The target is a putative restriction endonuclease domain-containing protein from Streptomycetaceae.

Target sequence: MTAIDDRMTGIFENLEVPEGVKAELIRGEIVMMAGPDMVRNLIVSAIQHQTPYARWRALQTQDLIISGEASEPQPDLVVFERGVVPEAGRLLSASAVTLVVEVVSKTSVHRDYRIKREMYAQGGIPAYLIVDPLKGVCVLLTDLTTDTPSGLPVYWSERTTKFGDPIRVDLLDITLDTSEFQTYS

Starting nanobody, with residues numbered in plain sequence order: QVQLVESGGGLVQPGGSLRLSCAASGFDFLISFMAWFRQAPGKEREGVSWLLWNDGSATYVDSVKDRFTISRHNANNTVYLQMNMLKPEDTAIYYCAAIRPGAYRSNPDSVNYWGQGTQVTVSS

Computed backbone of the complex, before any changes:
């Protein structure tokens, strides 16, 4: 973390965000985007409903902090195990999280497929599910490894499925039904 | 290659205190939790406390909350379990655990590295 990164974090944490706008801190940059729409909300609701309540917290609007990345993202869904993760405060450490979900929008394609893929892996989140209603596909990224030239964590496994086809999420011990996921246009 | 060595176990009277230590050698950048588990005679190994490695925040099972404190030494890879107000039902072999990001950090089968264990006996 640099002094510039500390200043940007302070600016972000004191930022007044306009109504209908979502803001995130992503690798030292403040990113603003439109708030969620019905397509995104229905996808997130479907995933929450299918996540076993007895074992998991599945939260919308939960801010994460990724140590050493100057990042405070707010994923569309955050899943972590009940009973072993502190459940207090605004920021949840990314290293406590089992799964994050991002629903792609027209303005977030590069961020979700490239930037956040790297950021969540480096945060130690063992599973990242990209749900893309523009293309009608889900991409599940798993199998974190540090067996890389840089030693930085990356997702080794990538599995793409079409909307309507089930997704096995081994870490949650579920098979996710995507039949209700809608596409844009 | 991660190796975990516990120490600090022993015999203590009810109401007494012990401090367990777990020295980690070798390194795995993916380790996100350090934890203590225990196994009483004839019982399954169960989680006791978890420590998020990068920020030091801690969680406890209800039976030890307010009596046990998990912590880490800033200068090395050592984790502690301070056990106060010990009861006979705390008698167990205590195991240090290191856990990568994964599904169930409360499940012994999900633990990536175990120590050999240290005996804690609470009796009058």
């Amino acid at each position: 973390m640099t002094a510039i990164d500390d200043r940007m974090t302070g600016i972000f944490e004191n930022l007044e965000v306009p109504e209908g706008v979502k803001a995130e801190l992503i690798r030292g940059e403040i990113v603003m985007m439109a708030g969620p729409d019905m397509v995104r909300n229905l996808i997130v609701s479907a995933i929450q409903h299918q996540t076993p309540y007895a074992r998991w917290r599945a939260l919308q609007t939960q801010d994460l902090i990724i140590s050493g990345e100057a990042s405070e993202p707010q994923p569309d869904l955050v899943v972590f195990e009940r009973g072993v993760v502190p459940e207090a405060g605004r920021l949840l450490s990314a290293s406590a999280v089992t799964l994050v979900v991002e629903v792609v929008s027209k303005t977030s394609v590069h961020r979700d497929y490239r930037i956040k893929r790297e950021m969540y892996a480096q945060g130690g989140i063992p599973a990242y599910l990209i749900v893309d209603p523009l293309k009608g596909v889900c991409v599940l990224l798993t199998d974190l490894t540090t067996d890389t030239p840089s030693g930085l964590p990356v997702y080794w496994s990538e599995r793409t499925t079409k909307f309507g086809d089930p997704i096995r999420v081994d870490l949650l011990d579920i098979t996710l039904d995507t039949s209700e996921f809608q596409t844009y246009s | 290659q991660v190796q975990l060595v516990e120490s600090g176990g022993g015999l203590v009277q009810p109401g007494g205190s012990l401090r367990l230590s777990c020295a980690a050698s070798g390194f795995d950048f993916l380790i996100s939790f350090m934890a203590w588990f225990r196994q009483a005679p004839g019982k399954e190994r169960e989680g006791v406390s978890w420590l998020l490695w990068n920020d030091g925040s801690a969680t406890y099972v209800d039976s030890v909350k307010d009596r046990f404190t998990i912590s880490r030494h800033n200068a090395n890879n050592t984790v502690y379990l301070q056990m106060n107000m010990l009861k006979p039902e705390d008698t167990a072999i205590y195991y240090c655990a290191a856990i990568r990001p994964g599904a169930y950090r409360s499940n012994p089968d999900s633990v990536n590295y175990w120590g050999q264990g240290t005996q804690v006996t609470v009796s009058s």

Every structure and outcome here is computed, not measured, and reflects how a model judges the predicted interface.

What happens if the binder's CDR2 takes two edits, Asp55 to Met and Ser57 to Asn?

Prediction: Computed binding goes down sharply. Asp55 only grazes the target's Ser93, while Ser57 rests against its Pro86. The model cannot place the variant reliably, so either larger side chain could be responsible.

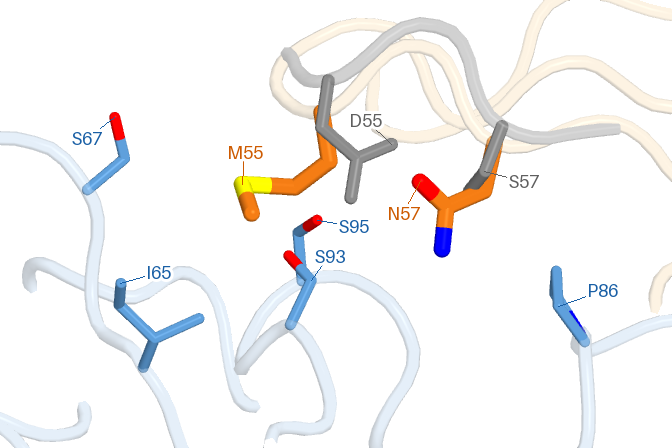
Asp55 to Met and Ser57 to Asn, overlaid on the earlier pose near Pro86 and Ser93, with old side chains gray, new ones orange and target residues blue. Each close-up shows one of several predicted models, with close polar atoms joined by dashes; only those that persist from model to model count as bonds in the text.

Back on the starting design, what about Phe29 to Tyr and Phe33 to Ser in CDR1?

Prediction: The variant comes out far behind. Phe29 brushes the target's Thr146, and Phe33 lies against its Ala96. No dependable pose remains, perhaps because serine cannot replace the ring's nonpolar surface.

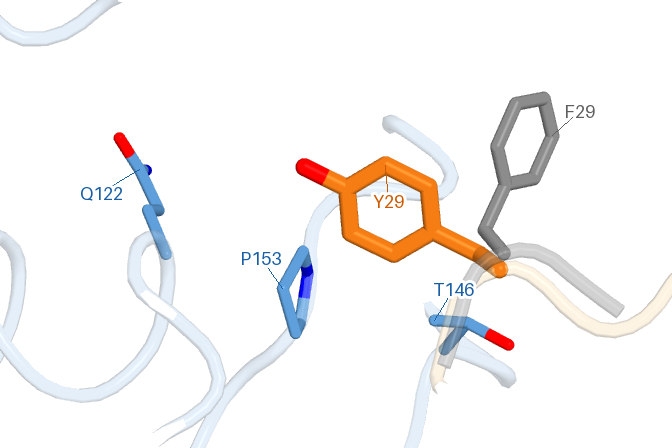
Phe29 to Tyr beside the target's Thr146 and Pro153.

How do Trp50 to Phe and Ser57 to Lys fare in CDR2?

Prediction: They are expected to hurt badly. Trp50 and Ser57 sit against Val84 and Pro86 in a target loop. A smaller ring and a long, charged chain may suit this nonpolar patch poorly, but the variant's placement is uncertain.

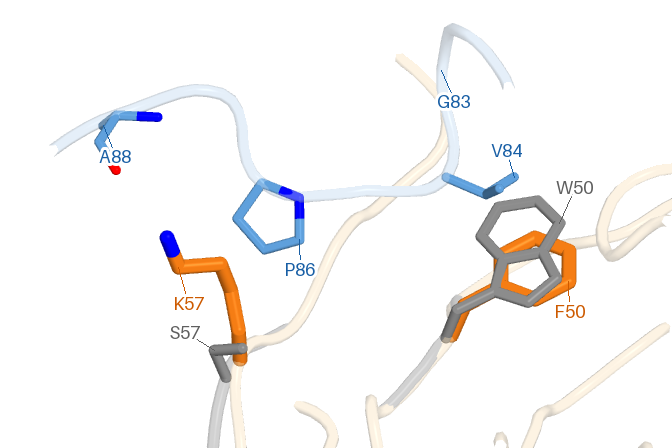
Trp50 to Phe and Ser57 to Lys, overlaid on the earlier pose near the target's Val84 and Pro86.

In CDR3, what follows from Pro101 to Thr and Ser106 to Phe?

Prediction: This step greatly diminishes modelled binding. Pro101 nestles against the target's Gly124 and Pro126, and Ser106 hydrogen-bonds to its Glu81 through backbone and side chain. The edits remove a rigid ring and that serine hydroxyl, and no clear pose emerges.

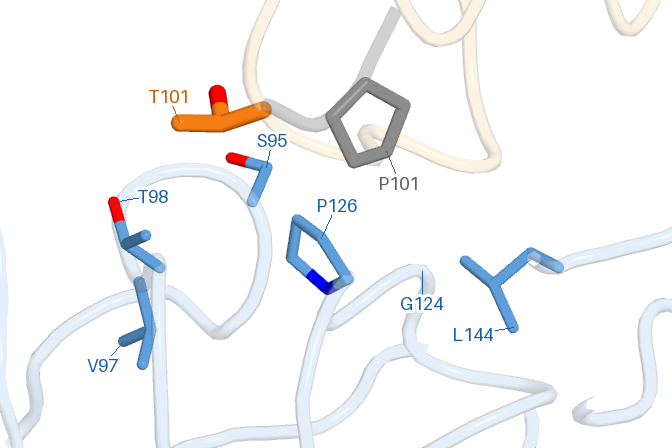
Pro101 to Thr near the target's Gly124 and Pro126.

Suppose the edits are Thr59 to Lys in CDR2 and Tyr104 to Val in CDR3?

Prediction: The nanobody is much less likely to bind, by the model. Thr59 contacts the target's Val84, and Tyr104 leans on its Arg55 and Trp56. Valine probably cannot reach as far as the ring, though without a trustworthy pose neither edit can be singled out.

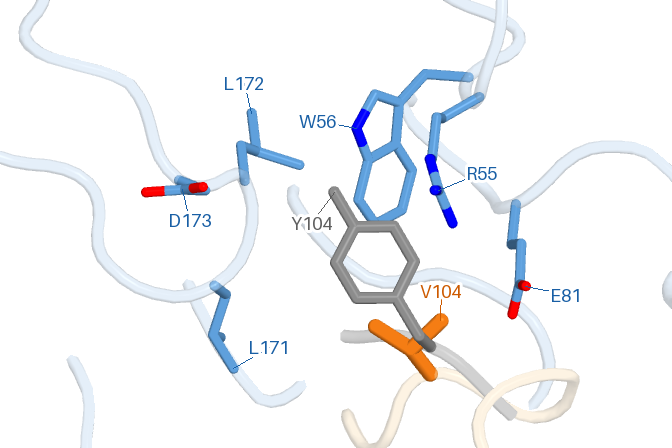
Tyr104 to Val, overlaid on the earlier pose near the target's Arg55 and Trp56.

What comes of Ala58 to Gly in CDR2 with Pro101 to Leu in CDR3?

Prediction: Computed binding falls steeply. Ala58 has only marginal contact with the target's Pro86, whereas Pro101 fits against its Gly124 and Pro126. Both edits free the backbone, which might explain why the model settles on no pose.

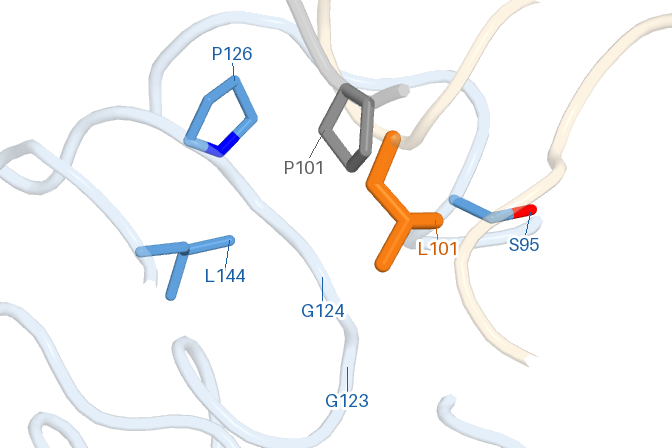
Pro101 to Leu beside the target's Gly124 and Pro126.

Where do Ala103 to Ser and Ser106 to Lys leave CDR3?

Prediction: The design ends up far behind in the prediction. Ala103 meets the target's Leu171, and Ser106 bonds to its Glu81. Lysine might seem a natural partner for glutamate, yet this pair of edits yields no reliable complex.

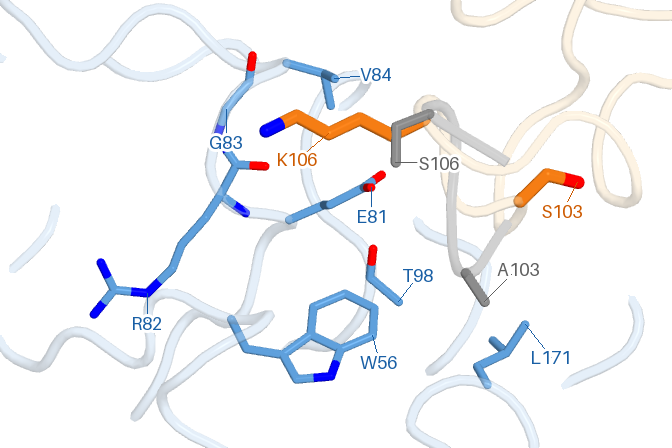
Ala103 to Ser and Ser106 to Lys, overlaid on the earlier pose near the target's Glu81 and Leu171.

What if Asp55 in CDR2 and Tyr104 in CDR3 both change to Trp?

Prediction: The edits are expected to hurt considerably. Asp55 skims the target's Ser93, and Tyr104 lies along its Arg55 and Trp56. The pose becomes doubtful although position 104 stays aromatic, possibly because one of the tryptophans lacks room.

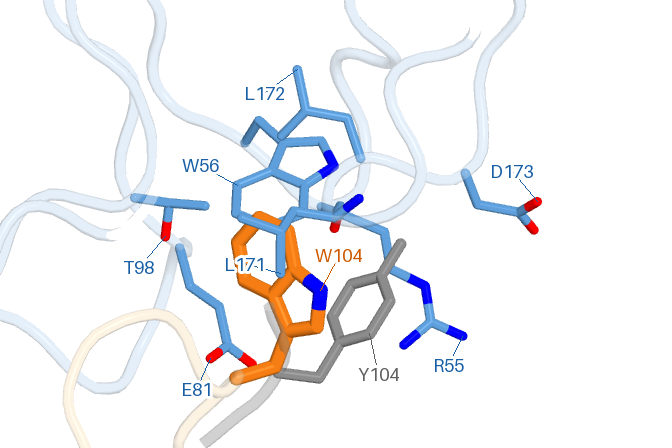
Tyr104 to Trp, overlaid on the earlier pose near the target's Arg55 and Trp56.

How does the design respond to Phe29 to Pro in CDR1 and Asn54 to Ala in CDR2?

Prediction: Computed binding goes up, making this the best design so far. Pro29 sits against the target's Thr146, which Phe29 only brushed. Ala54 gives up the asparagine's hydrogen bond to the target's Ser95 and just grazes Ser93 and Ser95, but the binder's Ser32 gains a bond to the Ser95 backbone. CDR1 may be better seated, though the credit belongs to the pair. Both edits carry forward.

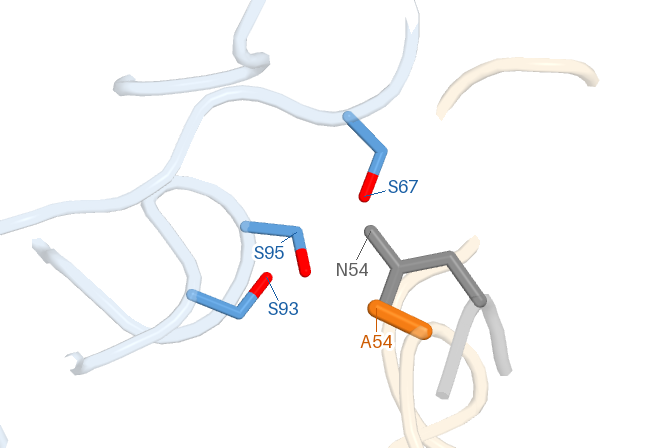
Asn54 to Ala near the target's Ser93 and Ser95.

From there, what do Ala54 to Tyr and Pro101 to Leu do?

Prediction: They diminish predicted binding severely. A large ring replaces a methyl group beside the target's Ser93 and Ser95, and the proline facing its Gly124 and Pro126 is gone. Leu101 again accompanies an unresolved pose, which casts suspicion on it without isolating it.

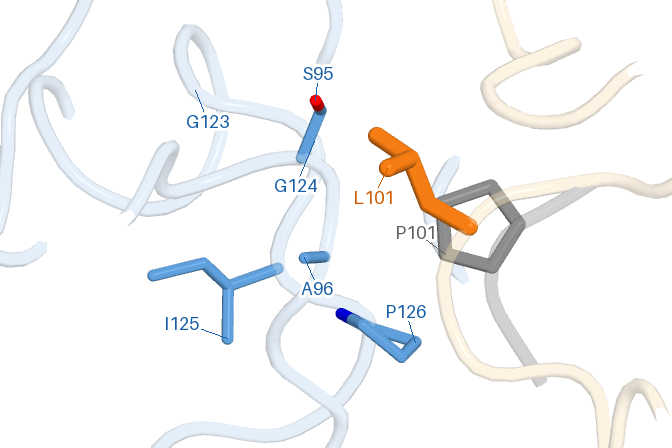
Pro101 to Leu, overlaid on the earlier pose near the target's Gly124 and Pro126.

What is the effect of Arg105 to Pro and Ser106 to Gly in CDR3?

Prediction: Computed binding holds about level, and neither edit is kept. Pro105 retains contact with the target's Val84 but loses arginine's hydrogen bonds to Glu81 and Ala96, while Gly106 makes no lasting contact. The binder's Gly102 also loses its bond to Thr98, and its Trp50 and Thr59 stop pressing on Val84.

New contacts may compensate: the binder's Tyr104 backbone bonds to Glu81, its Trp50 bonds to the Val84 backbone, and its Leu52 meets Ser95. Ser106's bonds are thus dispensable in at least this setting.

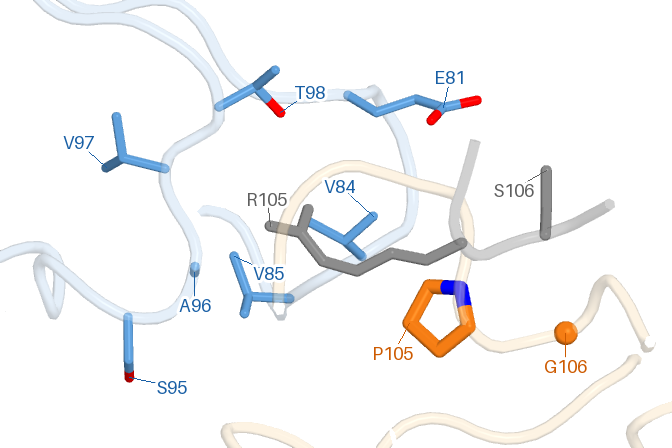
Arg105 to Pro and Ser106 to Gly near the target's Glu81, Val84 and Ala96.

In the same loop, how about Ala103 to Gly and Arg105 to Lys?

Prediction: The pair comes out ahead and becomes the best design so far. Gly103 has only light contact with the target's Leu171, where alanine sat snugly. Lys105 keeps the backbone bond to Glu81 and the contact with Val84, while trading a hydrogen bond to the Ala96 backbone for one to Thr98. Glycine's flexibility may let lysine reach this partner, but their contributions cannot be separated.

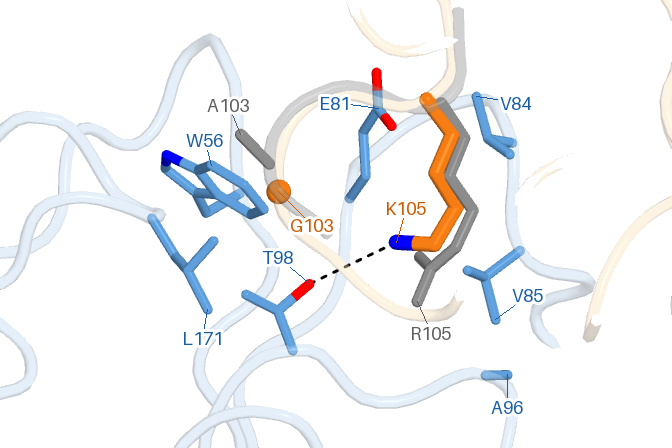
Ala103 to Gly and Arg105 to Lys near the target's Glu81, Thr98 and Leu171.

With those edits kept, what of Gly102 to Leu and Lys105 to Asn?

Prediction: Binding becomes far less likely, by the model. Gly102's backbone and Lys105's side chain both bond to the target's Thr98. Leucine may crowd that approach and asparagine may fall short, but there is no credible pose to check.

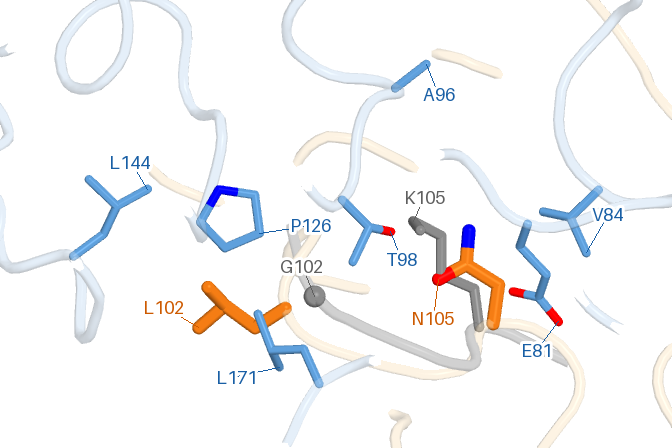
Gly102 to Leu and Lys105 to Asn, overlaid on the earlier pose near the target's Glu81 and Thr98.

What results from Pro29 to Gly and Ser106 to Asp?

Prediction: Computed binding drops a long way. Glycine removes the ring that meets the target's Thr146, and aspartate puts a negative charge where serine bonds to its Glu81. Repulsion is plausible, although the variant cannot be positioned with confidence.

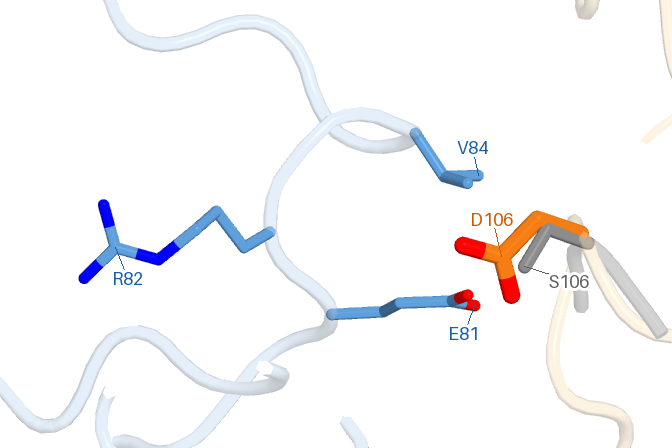
Ser106 to Asp, overlaid on the earlier pose near the target's Glu81.

And if Pro29 goes to Leu while Pro101 goes to Trp?

Prediction: A large loss of binding is expected. Pro29 touches the target's Thr146, and Pro101 its Gly124 and Pro126. Both replacements are hydrophobic, yet the pose is lost, suggesting that shape matters at one or both sites.

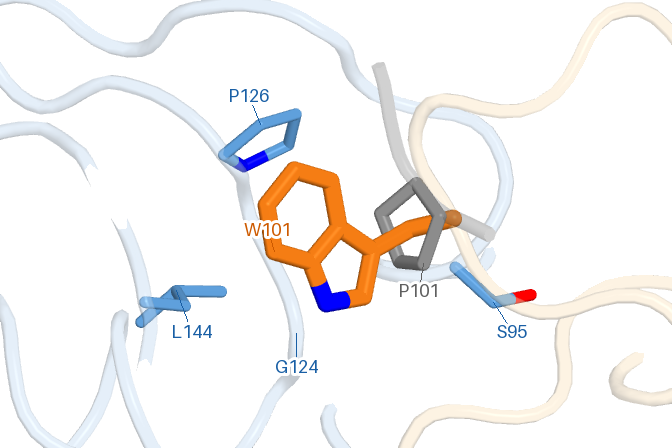
Pro101 to Trp near the target's Gly124 and Pro126.

How does the model treat Phe33 to Tyr with Ser106 to Asn?

Prediction: The variant trails far behind. Phe33 now covers the target's Val84 and Ala96, a nonpolar spot that may not welcome a hydroxyl. Asparagine could in principle bond to Glu81 as serine does, but no convincing complex forms.

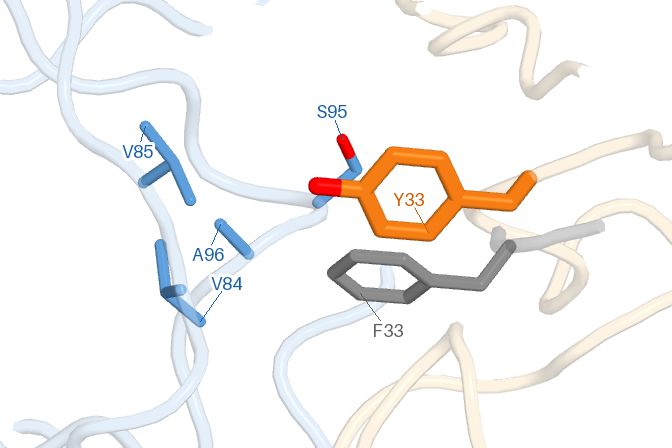
Phe33 to Tyr beside the target's Val84 and Ala96.

What do Phe33 to Met and Thr59 to Gly bring?

Prediction: They are predicted to diminish binding greatly. Thr59 now bonds to the target's Val84 backbone and lies against Val84, Val85 and Pro86. Losing this side chain and the Phe33 ring probably weakens the hold on that loop, and the pose is left unsettled.

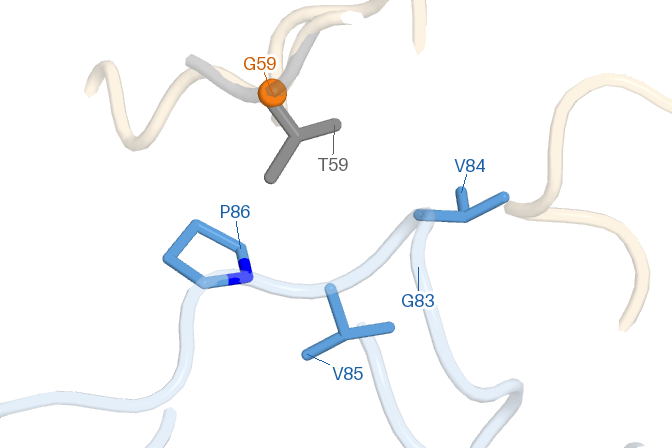
Thr59 to Gly, overlaid on the earlier pose near the target's Val84, Val85 and Pro86.

What happens with Ala54 to Lys and Tyr104 to Glu?

Prediction: Computed binding goes down heavily. Ala54 lies at the fringe near the target's Ser93 and Ser95, and Tyr104 now rests on its Arg55 and Glu81. Glutamate might attract the arginine, but it sacrifices the ring and could repel Glu81. The model offers no firm pose.

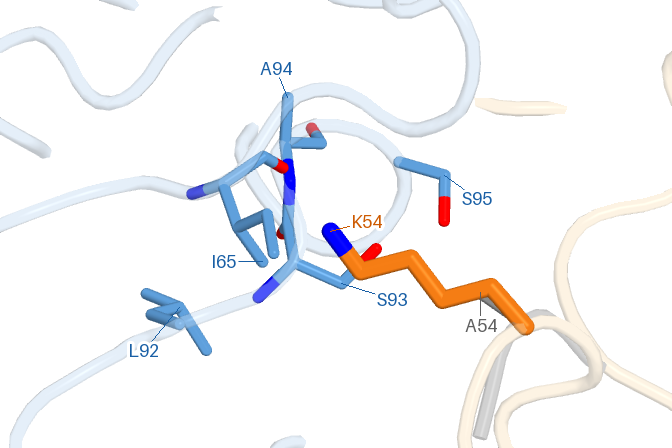
Ala54 to Lys, overlaid on the earlier pose near the target's Ser93 and Ser95.

The best design overall carries Phe29 to Pro, Asn54 to Ala, Ala103 to Gly and Arg105 to Lys. It comes out far ahead of the start in the prediction, with a confidently modelled interface.

Final sequence: QVQLVESGGGLVQPGGSLRLSCAASGFDPLISFMAWFRQAPGKEREGVSWLLWADGSATYVDSVKDRFTISRHNANNTVYLQMNMLKPEDTAIYYCAAIRPGGYKSNPDSVNYWGQGTQVTVSS

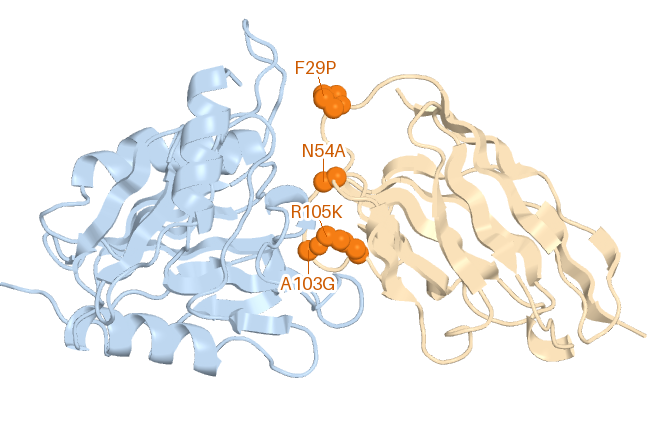
The final complex, with the target pale blue, the binder pale orange and side chains that differ from the start as orange spheres.

So what does this target want from a binder? The predictions favor nonpolar cover for its Val84 to Pro86 loop and helical Ala96, supplied by the binder's Phe33, Trp50 and Leu52, with small polar Ser57 and Thr59 alongside. In CDR1, they favor Pro29 and Leu30 against the target's Thr146, and Ser32 bonding to its Ser95 backbone. Small alanine suits binder position 54 when paired with Pro29.

In CDR3, the predictions favor compact Pro101 against the target's Gly124 and Pro126, glycines at 102 and 103, and the Tyr104 ring against its Arg55 and Glu81. Lys105 and Ser106 complete a set of hydrogen bonds to the target's strand residues Glu81 and Thr98.

They disfavor replacing Phe33, Pro101 or Tyr104, putting anything larger than serine at 57 or 106, and putting bulky side chains at 54 or 55. Every step changes two residues, so these cautions rest on patterns among paired edits.